# Nanobody design against a bacterial winged helix-turn-helix domain

The target is a winged helix-turn-helix domain-containing protein from Bacteria, a fold best known for binding DNA. The chemical problem is a mixed surface: greasy aromatic side chains sit beside exposed backbone and charged groups. A binder must cover the greasy part without stranding charge against it, and still satisfy the polar groups around it. The binder is a nanobody, which meets the target mainly through its three CDR loops, helped by some framework residues.

Structures and outcomes here are all computed, not measured, and any predicted effect on binding may be mistaken.

Target sequence: MYLDYNNRIAFHKNRKINLTVKEFDILFFLASYPGQVFTHRQIYETVWGKEYFCDEGNVTAHIGHIRKKIELDPRNPVFIQTVRGIGYKFAKK

Starting nanobody sequence: QVQLVESGGGLVQAGGSLRLSCAASGRTSSIVLVGWFRQAQGKEREFVATIYFSDGRTYYTNSVKGRFTISRDDATNTVYLQMNSLKPEDTAIYYCAAVGQPDNPDDEDDYIKNYWGQGTQVTVSS

Structure prediction before any mutation:
């Protein structure tokens, strides 16, 4: 998988992955630090650029959309992993 | 490749200030963002702050908001962490990390390059 931040373009196995701006920014942030767990609040504040006050599934919904686009099986993700009760991490190589 | 060197750590009394530096060298034009992390003895590494190079956006973990400021000097490829009102709980090894585009886009195992410094110790005494 290749991530071009300046053009907001993602490729997987030589195929362009059509991500929205928010989907790309979440993916890029998580992938920037593999193995680091980030909370919903940390993801939201970094990507939206504003204080977290309500995220009734906003980050979770975006993660679901990203998984449908990058995971072979979104129900068994290998790139974006859930850390139950805490948040999300990108898989360590 | 990018090389990172942290400096500015040391011993300081509670309420004091320190300024950490993260000097980047090598292929620095590929850097997209820089982050600071810290690891206290016996604890997991935690995110502290980040700065994006494209627009200067900054983000901080809650425990340092209002006390720490991340900034960048574009001319010297150096990122700073100004730490004010330091507390004993801020004692840790501080690492900078740079994230950039890979040198070879055909490297499928390394879709983003990240680089870590060796760390600088910050100790805050009561």
């Amino acid at each position: 998988m290749y991530l071009d931040y300046n053009n907001r373009i993602a490729f997987h196995k030589n195929r362009k992955i059509n991500l929205t701006v928010k989907e790309f920014d979440i993916l890029f942030f998580l992938a920037s630090y593999p193995g680091q767990v980030f909370t919903h609040r940390q993801i939201y504040e970094t990507v939206w650029g504003k204080e977290y006050f309500c995220d009734e599934g906003n980050v979770t919904a975006h993660i679901g959309h990203i998984r449908k686009k990058i995971e072979l099986d979104p129900r068994n993700p290998v790139f974006i992993q859930t850390v139950r009760g805490i948040g999300y991490k990108f898989a360590k190589k | 490749q990018v090389q990172l060197v942290e400096s500015g750590g040391g011993l300081v009394q509670a309420g004091g200030s320190l300024r950490l530096s993260c000097a980047a060298s090598g292929r620095t034009s590929s850097i997209v963002l820089v982050g600071w992390f810290r690891q206290a003895q016996g604890k997991e590494r935690e995110f502290v702050a980040t700065i994006y190079f494209s627009d200067g956006r900054t983000y901080y973990t809650n425990s340092v908001k209002g006390r720490f400021t991340i900034s960048r000097d574009d001319a010297t490829n150096t990122v700073y962490l100004q730490m004010n009102s330091l507390k004993p709980e801020d004692t840790a090894i501080y690492y900078c990390a740079a994230v950039g585009q890979p040198d070879n886009p055909d490297d499928e195992d390394d879709y983003i390059k990240n680089y870590w410094g060796q760390g600088t110790q910050v100790t805050v005494s009561s």

Numbering is sequential along each chain, not an antibody scheme. On the target, the site combines the N-terminal strand (Tyr2, Leu3, Asp4), helical residues such as Phe28, Phe29, Ala31 and Ser32, the loop residue Tyr33, and a polar patch around Arg41, Gln42 and Glu45. In the starting model, the binder's Val32 (CDR1) and Ile112 (CDR3) cover Phe28, Tyr52 (CDR2) lies on Tyr5 and Thr46, and framework Lys65 forms a salt bridge with Glu45. This starting nanobody is the first baseline.

## 1. Y59H/A97V

This design changes Tyr59 in CDR2 to histidine and Ala97 in CDR3 to valine. The pair is predicted to be tolerated, with no real change, so the baseline stays. Tyr59 packs on the target's Glu45 and Thr46, whereas His59 keeps only Thr46. Val97 now packs on the target's Tyr33, which Ala97 scarcely reaches. The binder's Tyr52 also loses Thr46. A gain in greasy contact may offset the losses.

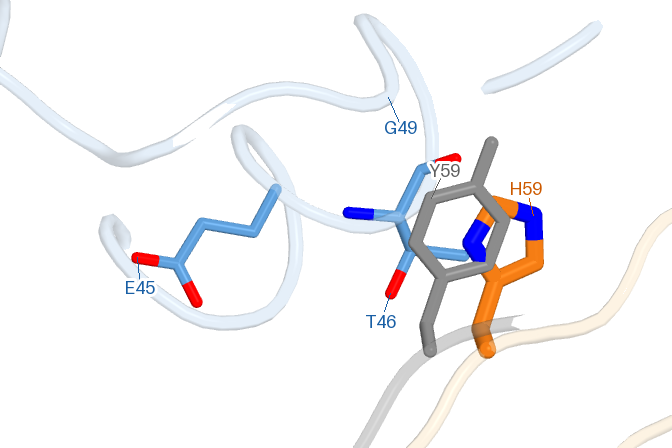
Close-up of Y59H, with the old side chain in gray, the new one in orange and the target's Glu45, Thr46 and Gly49 in blue. Throughout, dashed lines are the polar contacts of just the one model drawn; the text follows the consensus of the predictions, so the two can differ.

## 2. I112V/N114A

Two CDR3 residues become smaller: Ile112 turns into valine and Asn114 into alanine. The design outperforms the baseline in silico and becomes the new baseline. Val112 still packs on the target's Leu3 and Phe28, trading Ala31 for Ser32. Ala114 gives up the hydrogen bond that Asn114's side chain makes to the backbone of Ser32. Elsewhere, the binder's Phe37 gains packing on Phe38, and its Arg45 gains hydrogen bonds to Gln36. The smaller side chains may let the framework sit closer, though the two substitutions are not separated.

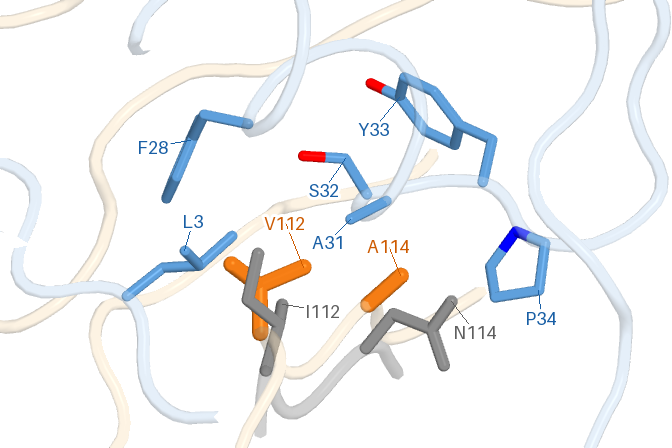
Close-up of I112V and N114A with the target's Leu3, Phe28, Ala31, Ser32, Tyr33 and Pro34.

## 3. Y52D/V99L

Here Tyr52 in CDR2 becomes aspartate and Val99 in CDR3 becomes leucine. The combination is predicted to be severely damaging, and the baseline stands. In the baseline, Tyr52 packs on the target's Tyr5 and Thr46, while Val99 packs on Phe28, Ser32 and Tyr33. The model of the variant does not settle on a dependable arrangement, so its new contacts cannot be read. A likely contributor is Asp52, which puts a charge where an aromatic ring had packed.

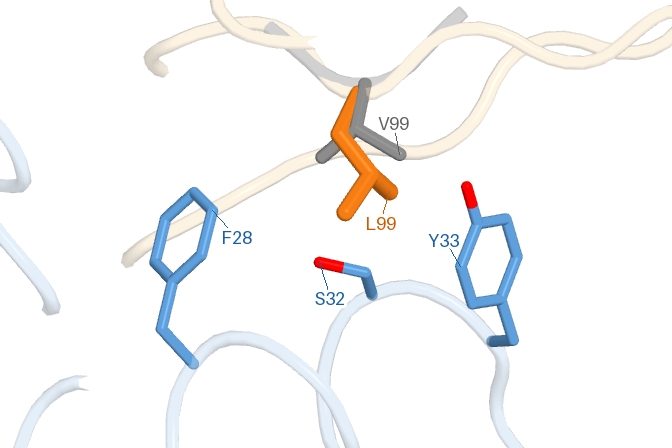
Close-up of V99L, laid onto the earlier design's pose, with the target's Phe28, Ser32 and Tyr33.

## 4. V99Q/Q101T

Both substitutions fall in CDR3: Val99 becomes glutamine and Gln101 becomes threonine. Predicted binding diminishes greatly, and the baseline is kept. Val99 supplies greasy contact to the target's Phe28, Ser32 and Tyr33. Gln101 packs on Asp4 and hydrogen-bonds to Tyr2 and to the backbone of Leu3 and Tyr5. No reliable placement emerges for the variant. Gln99 probably suits the greasy contact poorly, and Thr101 lacks the amide of glutamine; which matters more is unresolved.

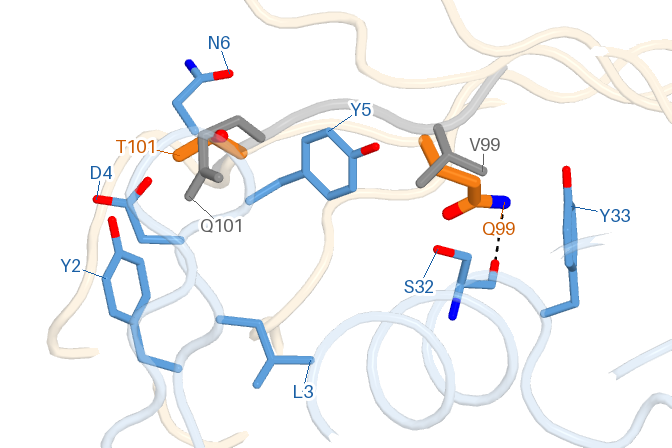
Close-up of V99Q and Q101T with the target's Tyr2, Leu3, Asp4, Tyr5, Asn6, Ser32 and Tyr33.

## 5. G35D/V112L

Gly35 in CDR1 becomes aspartate, and Val112 in CDR3 becomes leucine. The modelled interface deteriorates sharply, so the baseline does not move. Asp35 gains a hydrogen bond to the target's Tyr33 and packs on it, and Leu112 keeps all of Val112's partners: Leu3, Phe28 and Ser32. The binder's Asp109 even gains a salt bridge with Lys93. Against this, Leu33 loses Tyr33, and Phe47 loses Phe38 and Gln42. The cost of placing a charge among aromatic groups may outweigh the new polar contacts.

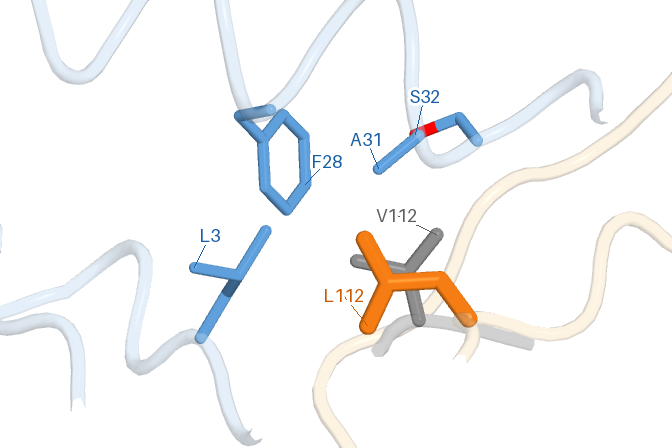
Close-up of V112L with the target's Leu3, Phe28, Ala31 and Ser32.

## 6. Y52S/Y111Q

Two tyrosines are replaced, Tyr52 in CDR2 by serine and Tyr111 in CDR3 by glutamine. In silico the design underperforms by a wide margin, leaving the baseline in place. Tyr52 packs on the target's Tyr5 and Thr46; Tyr111 packs on Met1, Phe79 and Phe90. With both rings gone, the modelled binding arrangement is no longer trustworthy. Loss of aromatic surface is a plausible cause, but the pair cannot show which ring counts for more.

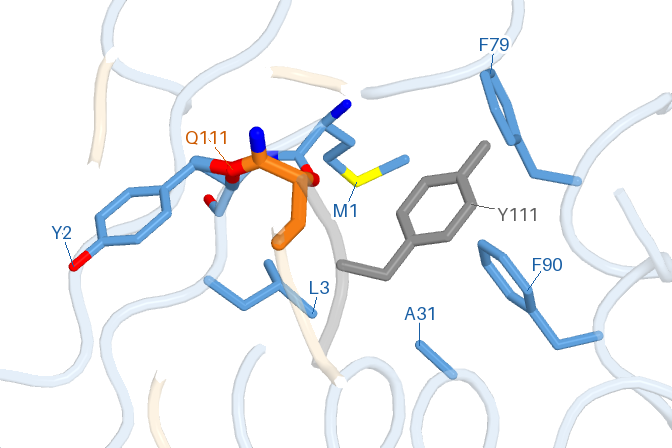
Close-up of Y111Q with the target's Met1, Tyr2, Leu3, Ala31, Phe79 and Phe90.

## 7. Y52F/P102H

Tyr52 in CDR2 loses only its hydroxyl on becoming phenylalanine, while Pro102 in CDR3 becomes histidine. The design is expected to reduce affinity, and the baseline remains. Phe52 keeps its packing on the target's Tyr5 and Thr46. His102 still packs on Tyr2 and adds a hydrogen bond to it through the binder's own backbone. The losses lie in the framework, where Phe37 leaves Phe38 and Arg45 drops its hydrogen bonds to Gln36. Those losses fit the result, but neither substitution can be singled out.

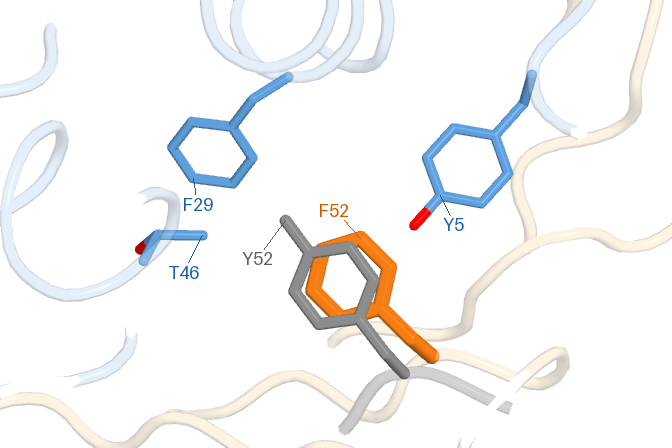
Close-up of Y52F with the target's Tyr5, Phe29 and Thr46.

## 8. G35W/P105F

Large aromatic side chains replace Gly35 in CDR1 and Pro105 in CDR3, as tryptophan and phenylalanine respectively. The pair is predicted to be strongly damaging, and the baseline holds. Gly35 lies close to the target's Tyr33 with almost no contact, while Pro105 packs on Tyr2. The variant yields no pose worth reading in detail. Trp35 is far bulkier than glycine, so crowding near Tyr33 is a reasonable suspicion.

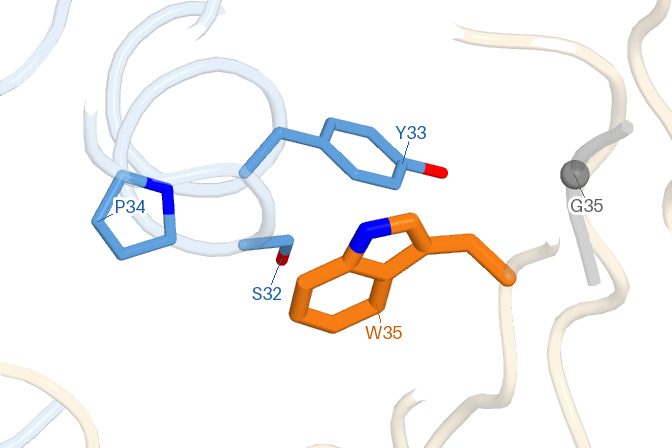
Close-up of G35W with the target's Ser32, Tyr33 and Pro34.

## 9. Q101W/D110F

In CDR3, Gln101 becomes tryptophan and Asp110 becomes phenylalanine. Predicted affinity falls heavily, and the baseline is unchanged. Gln101 hydrogen-bonds to the target's Tyr2 and to the backbone of Leu3 and Tyr5, and also packs on Asp4. Asp110 makes only marginal contact with Met1 and Tyr2. The variant's interface is too uncertain to interpret. Tryptophan has no amide to replace glutamine's, which may leave polar groups on the target strand unsatisfied.

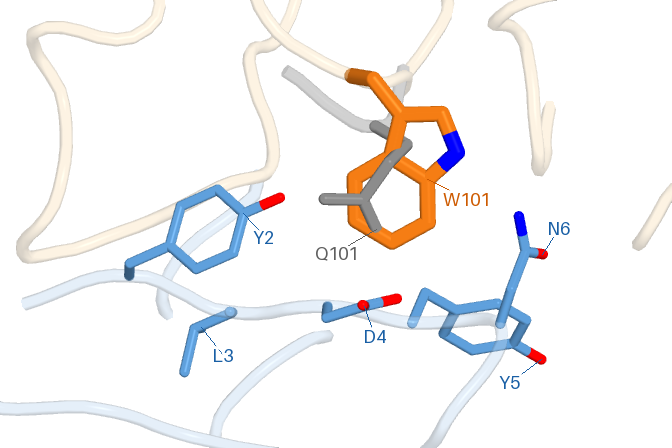
Close-up of Q101W, laid onto the earlier design's pose, with the target's Tyr2, Leu3, Asp4, Tyr5 and Asn6.

## 10. V32D/E108K

This design turns Val32 in CDR1 into aspartate and reverses the charge at position 108 in CDR3, from glutamate to lysine. The modelled interface deteriorates badly, so the baseline stays. Val32 packs on the target's Tyr5 and Phe28. Glu108 meets Met1 only through a hydrogen bond between the two backbones. The model finds no convincing arrangement for the variant. A charged Asp32 is likely to be a poor neighbor for Phe28, though the role of Lys108 remains open.

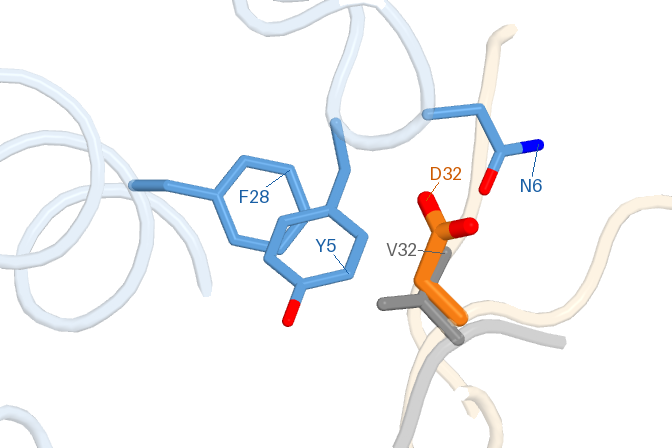
Close-up of V32D with the target's Tyr5, Asn6 and Phe28.

## 11. Y52F/D109G

Phenylalanine again replaces Tyr52 in CDR2, this time alongside glycine for Asp109 in CDR3. The design underperforms in silico, and the baseline is retained. Phe52 packs on the target's Tyr5 and Thr46 just as tyrosine does. Asp109 is only marginally in contact with Lys93, and Gly109 has no lasting contact at all. The binder's Phe47 loses Gln42, and Arg57 loses its hydrogen bond to the backbone of Val47. These losses agree with the outcome but do not assign it to either substitution.

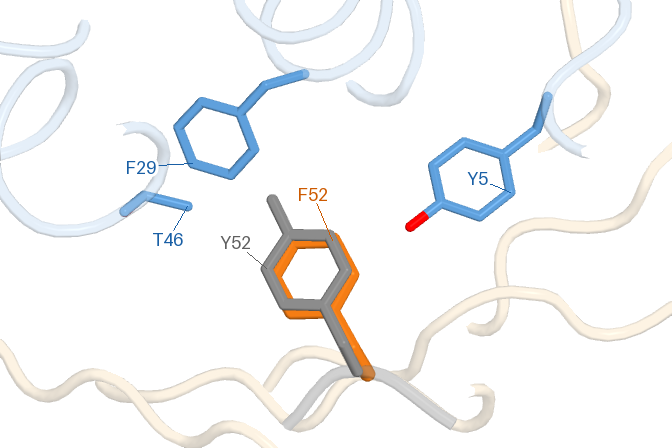
Close-up of Y52F with the target's Tyr5, Phe29 and Thr46.

## 12. R57K/P105S

Arg57 in CDR2 becomes lysine, keeping its positive charge, and Pro105 in CDR3 becomes serine. Binding is predicted to diminish severely; the baseline is not replaced. Arg57 hydrogen-bonds to the backbone of the target's Val47 and packs on Gly49, while Pro105 packs on Tyr2. No dependable pose is available for comparison. Lysine offers fewer hydrogen-bonding groups than arginine, which may contribute, but the loss of proline is mixed in.

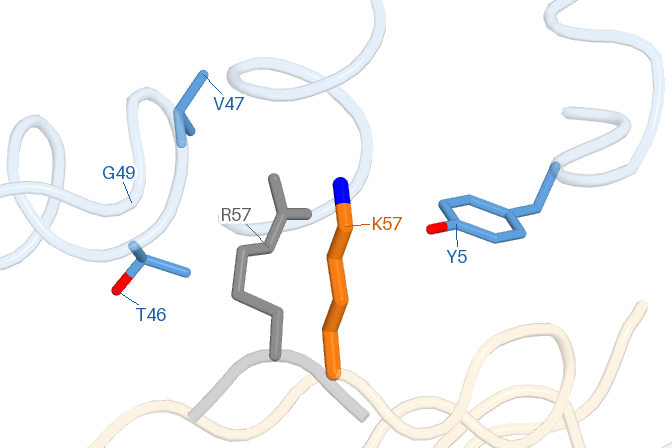
Close-up of R57K with the target's Tyr5, Thr46, Val47 and Gly49.

## 13. R57T/Y111W

Threonine takes the place of Arg57 in CDR2, and tryptophan that of Tyr111 in CDR3. The pair is predicted to be highly damaging, and the baseline persists. Thr57 has no stable contact with the target, so Arg57's hydrogen bond to the backbone of Val47 and its packing on Gly49 both vanish. Trp111 keeps Met1 and Phe90 but exchanges Phe79 for Lys93. The binder's Phe47 also loses Gln42, and Val112 loses Leu3. The shorter, uncharged Thr57 is a likely contributor.

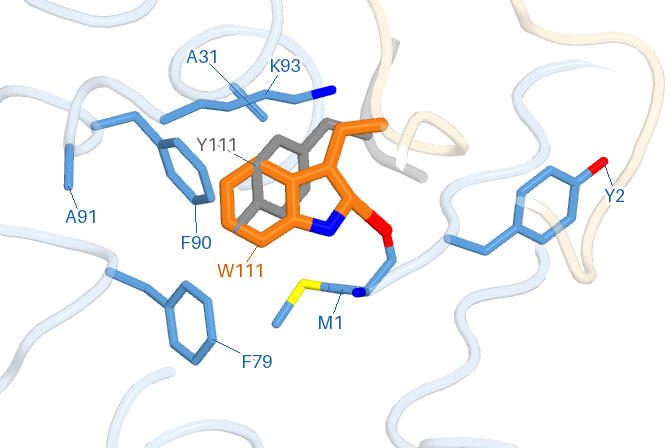
Close-up of Y111W with the target's Met1, Tyr2, Ala31, Phe79, Phe90, Ala91 and Lys93.

## 14. S54E/P105S

Ser54 in CDR2 becomes glutamate, and Pro105 in CDR3 becomes serine. The design performs level with the baseline in silico, which therefore stays. Glu54 gains a hydrogen bond to the target's Tyr5 and a salt bridge with Arg8, where Ser54 makes only slight contact with Tyr5. Ser105 loses the packing on Tyr2. Elsewhere, the binder's Tyr52 loses Tyr5, Phe37 loses Phe38, and Arg57 loses its bond to the backbone of Val47. The opposite charges of Glu54 and Arg8 may compensate for these losses.

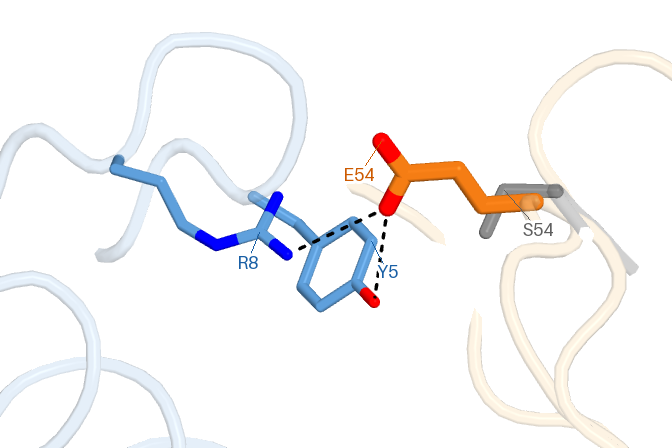
Close-up of S54E with the target's Tyr5 and Arg8.

## 15. L33F/D103R

Leu33 in CDR1 becomes phenylalanine, and Asp103 in CDR3 becomes arginine. The design is predicted to boost binding by a large margin and becomes the new baseline. Leu33 packs only on the target's Tyr33, whereas Phe33 reaches Phe28, Phe29, Ser32 and Tyr33. Val112 also gains Ala31, although Tyr52 loses Tyr5. Position 103 has no stable target contact before or after. The contacts therefore point to the larger aromatic surface of Phe33, but a contribution from Arg103 is not excluded.

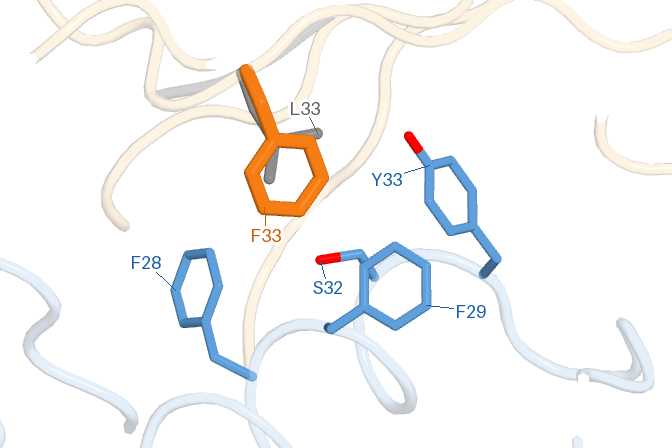
Close-up of L33F with the target's Phe28, Phe29, Ser32 and Tyr33.

## 16. P105R/D110N

In CDR3, Pro105 becomes arginine and Asp110 becomes asparagine. These substitutions are predicted to be tolerated, without a meaningful shift, and the baseline stays. Arg105 keeps the packing on the target's Tyr2 and adds Phe11. Asn110 gives up Asp110's hydrogen bond to the backbone of Met1 and retains only faint contact with Met1 and Tyr2. The gain at one position may balance the loss at the other.

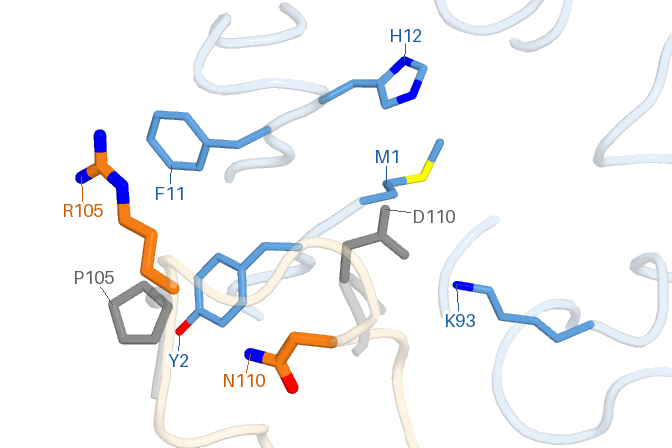
Close-up of D110N and P105R with the target's Met1, Tyr2, Phe11, His12 and Lys93.

## 17. R57Y/G100T

Arg57 in CDR2 becomes tyrosine, and Gly100 in CDR3 becomes threonine. The design is expected to reduce affinity substantially, so the baseline remains. Arg57 now hydrogen-bonds to the backbone of the target's Thr46. Tyr57 bonds instead to the backbone of Glu45 and packs on Thr46 and Gly49. Position 100 has no stable target contact in either version. The contacts do not explain so large a drop.

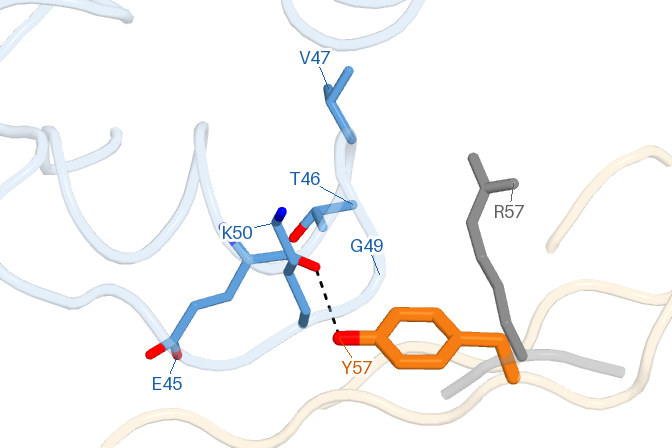
Close-up of R57Y with the target's Glu45, Thr46, Val47, Gly49 and Lys50.

## 18. Q101N/D110N

Both CDR3 positions 101 and 110 become asparagine. The result is predicted to be neutral, and the baseline is carried through unchanged. Gln101 packs on the target's Asp4 and hydrogen-bonds to the backbone of Tyr5. Asn101 preserves both, adding a hydrogen bond to Asp4 and packing on Tyr5. Asn110 loses the bond to the backbone of Met1 but packs on Tyr2. Asparagine's shorter side chain carries the same amide group, which may be why the exchange is accepted.

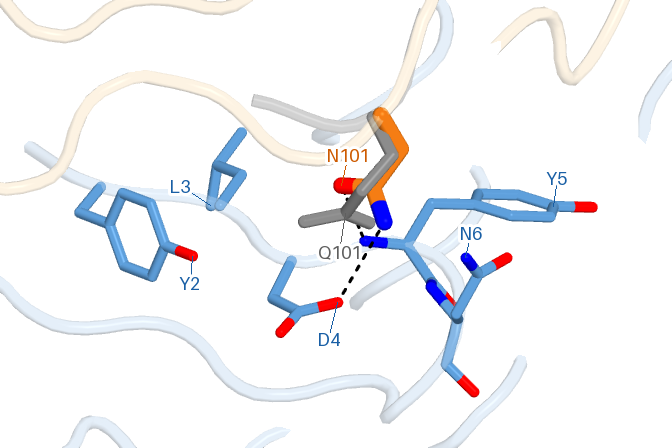
Close-up of Q101N with the target's Tyr2, Leu3, Asp4, Tyr5 and Asn6.

## The final design

The overall best is the design from section 15, which carries I112V/N114A and L33F/D103R. It is predicted to outperform the starting nanobody by a large margin.

Final nanobody sequence: QVQLVESGGGLVQAGGSLRLSCAASGRTSSIVFVGWFRQAQGKEREFVATIYFSDGRTYYTNSVKGRFTISRDDATNTVYLQMNSLKPEDTAIYYCAAVGQPRNPDDEDDYVKAYWGQGTQVTVSS

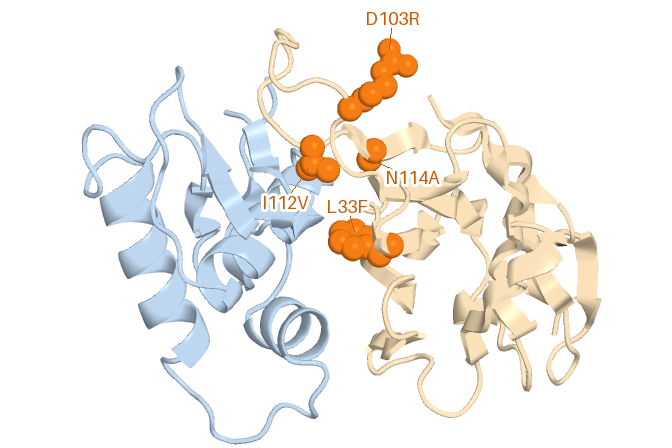
The whole final complex, with the target in pale blue, the binder in pale orange and the side chains that differ from the start as orange spheres.

## What this target wants from a binder

The predictions favor a greasy center built on the target's Phe28, Phe29, Ser32 and Tyr33. Position 33 of the binder appears to want a large aromatic, and phenylalanine is the best choice seen. Around it, Val32, Val99 and Val112 supply compact greasy contacts. Aspartate at 32 and glutamine at 99 both appear in strongly damaging pairs, as do leucine at 99 and at 112, so even greasy replacements call for caution. Gly35 is best left small, since aspartate and tryptophan there both accompany large losses.

The edges need more specific chemistry. Position 52 favors tyrosine: phenylalanine comes with a moderate loss, aspartate and serine with severe ones. Arg57 is worth keeping, because lysine, threonine and tyrosine all coincide with large drops, though always beside a second substitution. Position 101 seems to need a side-chain amide, as asparagine is tolerated while threonine and tryptophan are not in the pairs tried. Framework Lys65 should keep its salt bridge with Glu45.

The rim is more forgiving. Position 105 accepts arginine or serine in some pairings, and position 110 accepts asparagine. Above all, the predictions advise against placing charge at the greasy center or bulk at position 35, and against trading away the polar contacts of Arg57 and Gln101.